# Reading the interface of a minibinder against high-potential iron-sulfur protein

The starting design is a 91-residue helical minibinder that lays helices 2 and 4 against a bacterial high-potential iron-sulfur protein. All structures and outcomes here are computed, and none has been confirmed by experiment.

Target sequence: MTKHTADTNRRRFIKLTVTGLAAAPLANAMFSGSAEAADMVSESEPTAVALKYKMDATKAPERKDKSAFCNNCSLYTGKPGDANGPCTVFGGKLVSSKGWCASWVKKA

Starting binder: SLSIKEIKARIRMLKRLAASDDEALMNVMIQTVNLKANAIAMMMRLEKDPKKAKSPEGRRMMKELKELLAELEDFLEFVKPAYAKYLKKHQ

On binder helix 2, V33, K36, A37, I40 and A41 cover a largely nonpolar helical patch formed by target P46, T47, V49, A50 and L51. Binder M26 and M29 reach the target's loops, as do K80 and Y83 from helix 4. Each variant is made from, and compared with, the best design so far, called the incumbent. Edits always refer to the binder.

## M29Q and M44F

Binder M29 rests against target S103 and V105, while M44 grazes target S44, P46 and V49. The pair of edits is predicted to be strongly deleterious. The variant has no reliable placement, and the effects of a polar glutamine and a rigid ring cannot be separated.

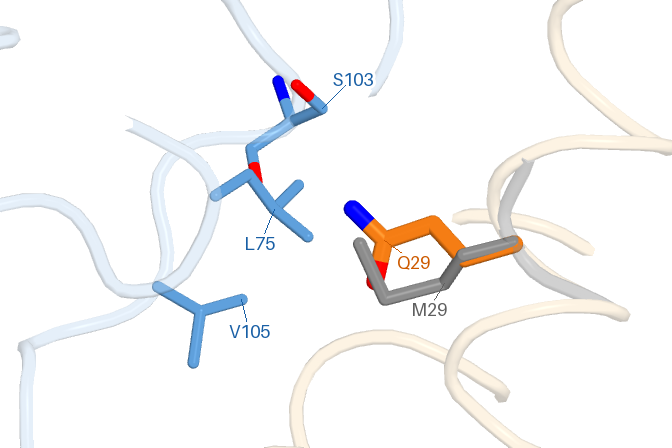
M29Q overlaid on the earlier pose near target L75, S103 and V105, with the old side chain gray, the new one orange and target residues blue. Only one of the repeated predictions is pictured each time, with dashes for its possible hydrogen bonds; the discussion ignores those that don't recur across predictions.

## A41L and Y83E

Binder A41 sits against target P46, and Y83 contacts target V105 while hydrogen bonding to target S74. The modelled interaction gets much weaker. No dependable pose emerges; crowding at the proline and loss of the aromatic ring are both plausible causes.

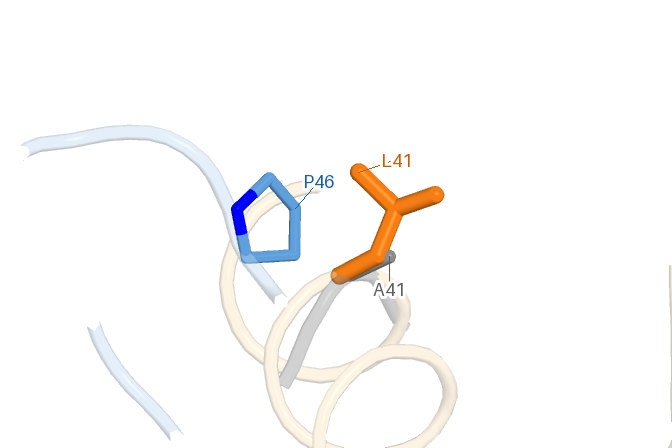
A41L overlaid on the earlier pose beside target P46.

## A41I and Q91I

Isoleucines replace binder A41, next to target P46, and the terminal Q91, which brushes target A108. This is expected to hurt badly. I41 touches target P46 and T47, while I91 finds no lasting partner. The binder shifts, losing contacts with target A50 and L75, which suggests, without isolating it, that position 41 has little room.

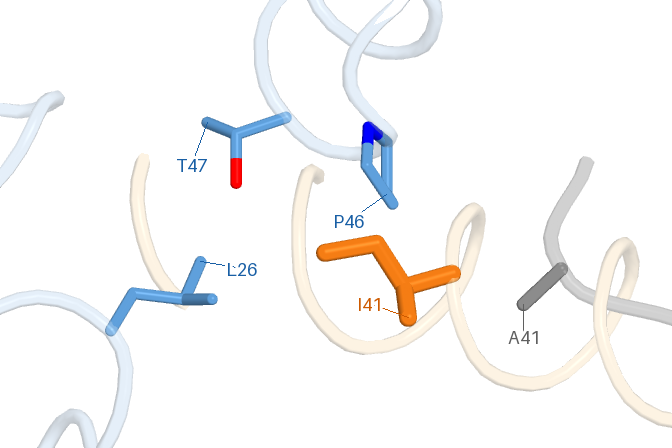
A41I with target L26, P46 and T47.

## Y83I

This edit removes the tyrosine that links the binder to target S74 and V105. It is computed to be highly unfavorable. Isoleucine cannot make the side-chain hydrogen bond and scarcely reaches the valine, so the ring's reach, its hydroxyl or both probably matter.

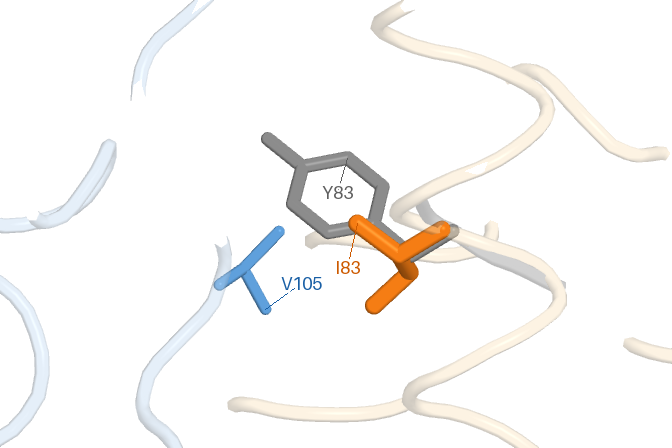
Y83I beside target V105, with the old binder overlaid on the new pose.

## L87E

Binder L87 lies in light contact with target S74, V105, K106 and A108. With glutamate there, the modelled interaction gets weaker. E87 hydrogen bonds to target S74, and the shifted pose pairs binder E23 with target K15 in a salt bridge. However, binder M29 leaves target V105 and binder K80 loses its packing against target A102, which may outweigh the polar gains.

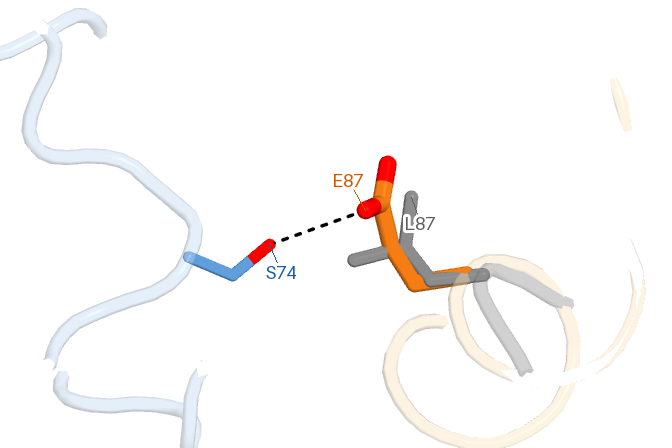
L87E beside target S74, with the old binder overlaid on the new pose.

## K36Y and M44H

Binder K36 lies against target A50 and hydrogen bonds to its backbone, while M44 skims target S44, P46 and V49. Together the edits are predicted to be severely deleterious. There is no trustworthy pose to inspect, though rings may fit this patch less easily than flexible chains.

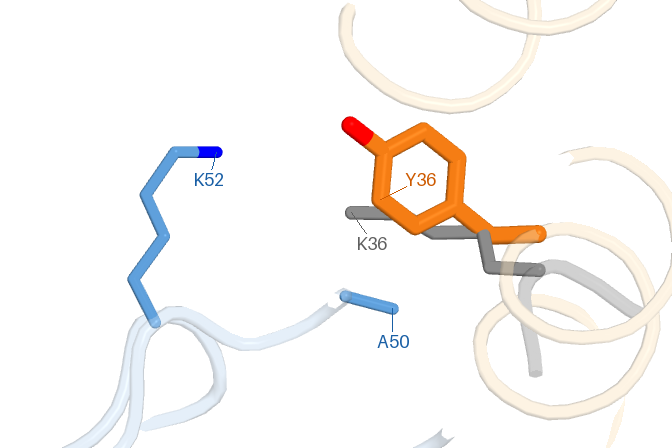
K36Y with target A50 and K52.

## K89R

Binder K89, late in helix 4, has no persistent contact with the target. The swap is predicted to be neutral. The pose moves, but arginine keeps the charge and likewise stays out of the interface.

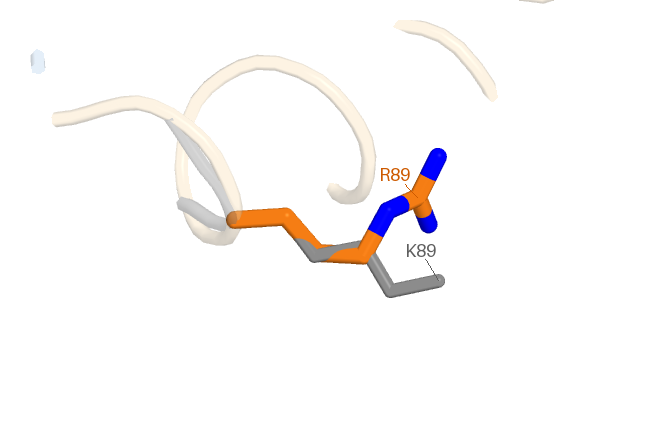
K89R with the old binder overlaid on the new pose and no target residue near enough to draw.

## M26K

Binder M26, on helix 2, leans on target L75. The modelled interaction gets stronger with lysine, and this variant becomes the incumbent. The pose shifts and K26 still meets the leucine, presumably through its hydrocarbon stem. No new contact explains the gain.

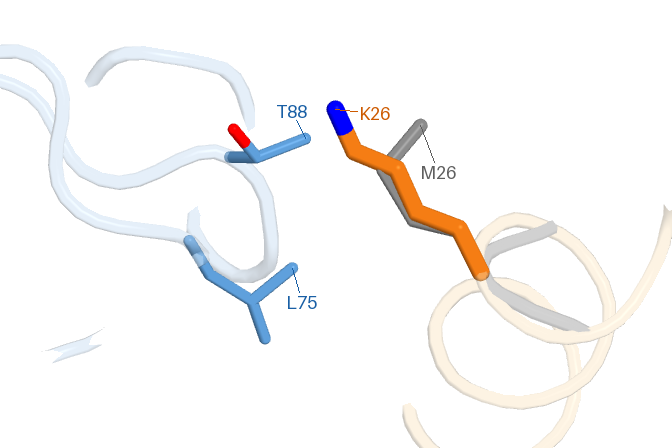
M26K near target L75 and T88, with the old binder overlaid on the new pose.

## R10K

Binder R10 belongs to helix 1 and has no regular target partner. The edit is expected to make little difference, and it is not kept. Lysine has no partner either, as fits a position outside the interface.

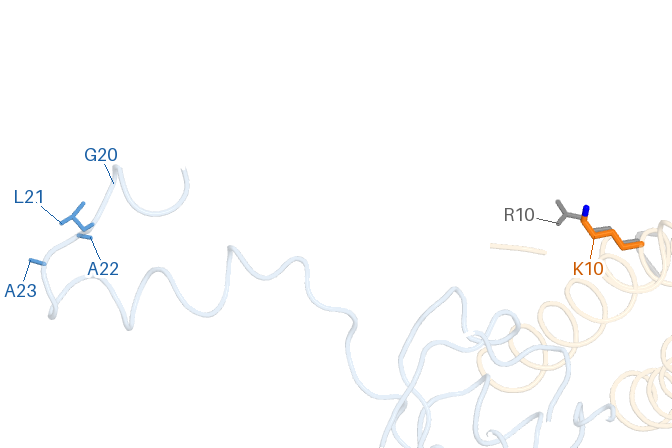
R10K with target G20, L21, A22 and A23.

## L17I and K36L

Binder L17, on helix 1, makes no sustained target contact, whereas K36 touches target A50 and bonds to its backbone. The combination is predicted to be highly beneficial, and both edits join M26K in the incumbent.

I17 remains outside the interface, and L36 only grazes target A50 and L51. In the adjusted pose, binder M44 settles against target P46 and V49, while binder A37 leaves that proline. Trading the hydrogen bond for better nonpolar seating is a reasonable explanation, but neither edit is tested alone.

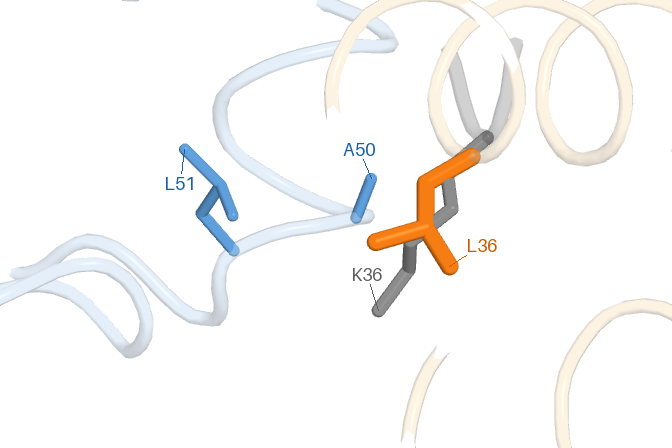
K36L with target A50 and L51.

## V33T and Y83F

In the incumbent, binder V33 nestles against target L51 and V89, and Y83 contacts target V105 without its earlier hydrogen bond. These edits are computed to be unfavorable. Both new residues keep those partners, so the contacts leave the cause open. A hydroxyl among nonpolar groups at 33 could be costly, as could removing one at 83.

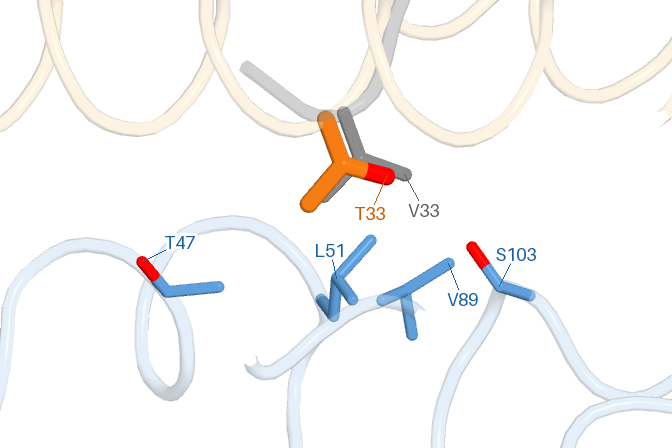
V33T with target T47, L51, V89 and S103.

## L76I

Binder L76, on helix 4, lightly touches target L51, A102 and S103. Its isomer makes the modelled interaction much weaker. I76 no longer reaches the serine, although binder L36 and A37 gain contact with target A50 and P46, respectively. These small changes do not explain so large a loss; branching near the backbone may disturb helix packing.

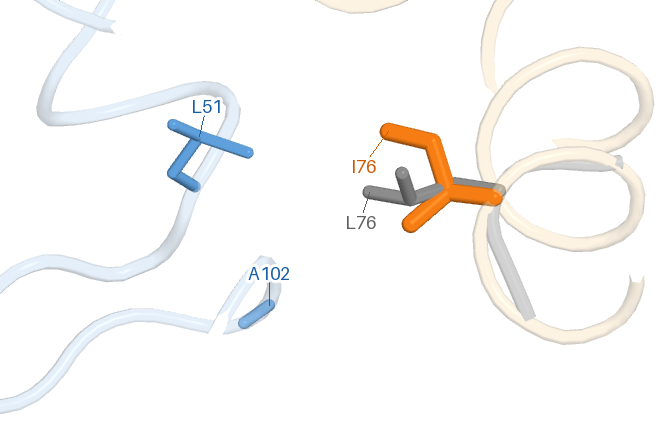
L76I near target L51 and A102, with the old binder overlaid on the new pose.

## K26Y

Binder K26 lies along target L75. Tyrosine here is expected to hurt. It keeps that contact and binder I30 gains target V89, but binder M29 loses target S103. The ring may unsettle its neighbors in a way the flexible lysine does not.

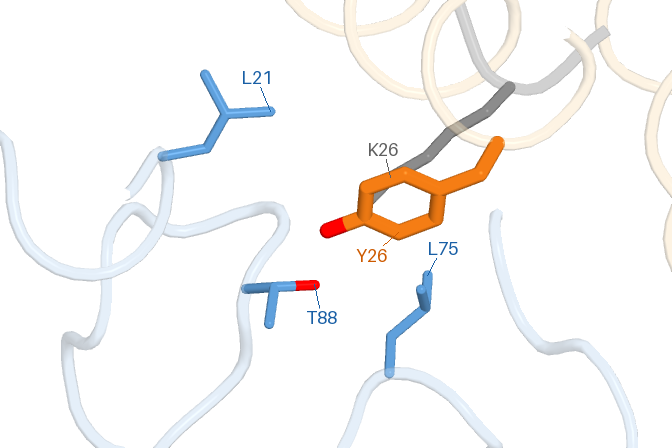
K26Y with target L21, L75 and T88.

## I40V

Binder I40 covers target P46, V49 and A50. Shortening it is predicted to be neutral, so the incumbent stands. Valine reaches the same residues, suggesting that the extra carbon contributes little.

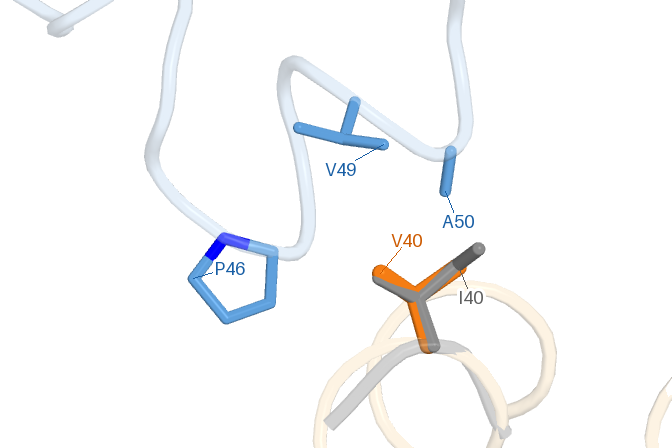
I40V with target P46, V49 and A50.

## M29Y

Binder M29 spans target S103 and V105. The replacement is computed to be very unfavorable. Y29 retains both, adds target L75 and hydrogen bonds to the backbone of target S103. Yet the pose shifts: binder I30 swaps target T88 for L75 and V89, and binder I40 loses target P46 and V49. The local gains apparently come at the expense of the fit farther along the helix.

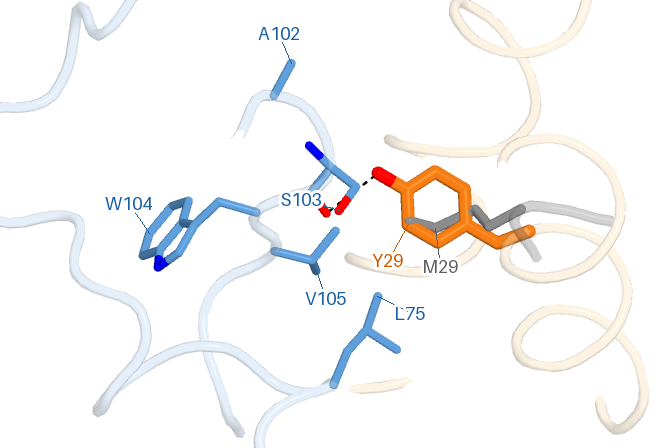
M29Y with target L75, A102, S103, W104 and V105.

## V33I

This edit enlarges binder V33 where it meets target L51 and V89. The modelled interaction weakens. I33 holds both partners, but binder M29 moves from target S103 to L75, and binder I30 loses target T88. Valine probably fills the available space already.

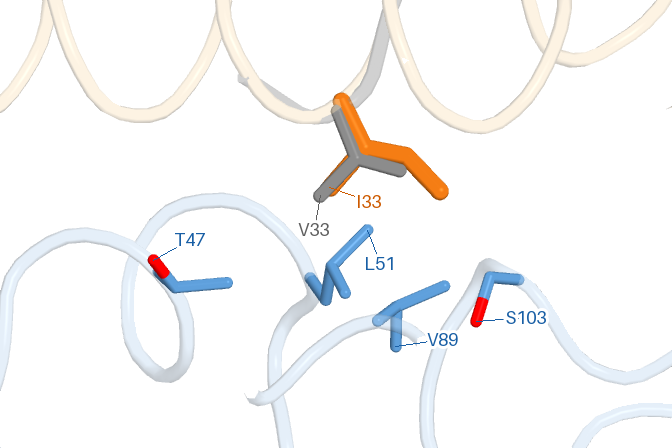
V33I with target T47, L51, V89 and S103.

## I40V and A84K

Binder I40 sits over target P46, V49 and A50, while A84 just reaches target V105. The pair is expected neither to help nor to hurt, and is not carried forward. V40 preserves its contacts and K84 lies more fully against the target valine. Since I40V alone is also neutral, that added contact seems to be worth little.

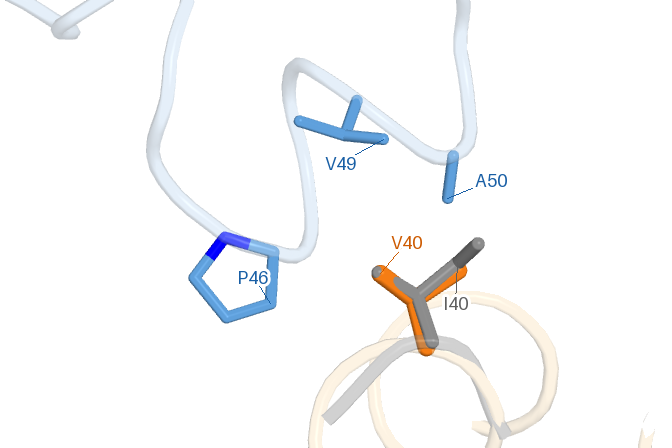
I40V, from the variant also carrying A84K, with target P46, V49 and A50.

## The design carrying L17I, M26K and K36L

The best design overall has these three edits, a confidently predicted interface and a much stronger modelled interaction than the start.

Final binder: SLSIKEIKARIRMLKRIAASDDEALKNVMIQTVNLLANAIAMMMRLEKDPKKAKSPEGRRMMKELKELLAELEDFLEFVKPAYAKYLKKHQ

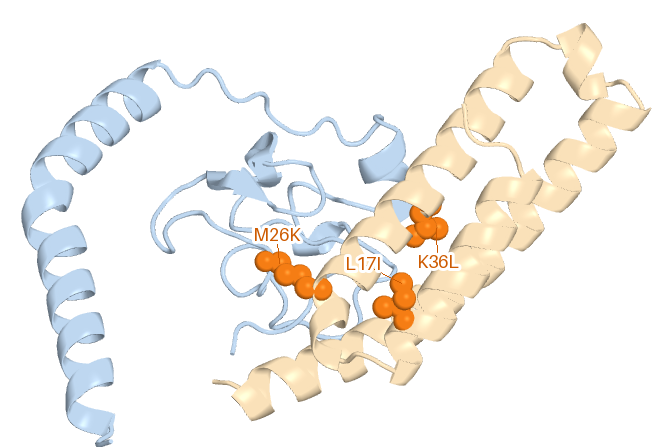
The final complex, with the target pale blue, the binder pale orange and side chains that differ from the start as orange spheres.

## What this target wants from a binder

The predictions favor a closely fitted, mostly nonpolar face on helix 2. That means valine at binder 33 against target L51 and V89, isoleucine or valine at 40 over target P46, V49 and A50, and methionine at 29 across target S103 and V105. Lysine is the preferred residue tried at 26, beside target L75. Binder L36, a small A41 and a flexible M44 also look favorable, though that evidence comes from paired edits.

On helix 4, the predictions favor keeping leucine at 76 and 87 and tyrosine at 83, over target V105. In the final model, binder K80 hydrogen bonds to the backbone of target A102 and binder E73 forms a salt bridge with target K52, but no variant tests either.

They disfavor extra bulk at binder 29, 33 and probably 41, and isoleucine at 76 or 83. An added hydrogen bond is no guarantee of a predicted gain here, so judge each edit by how the whole binding face sits afterward.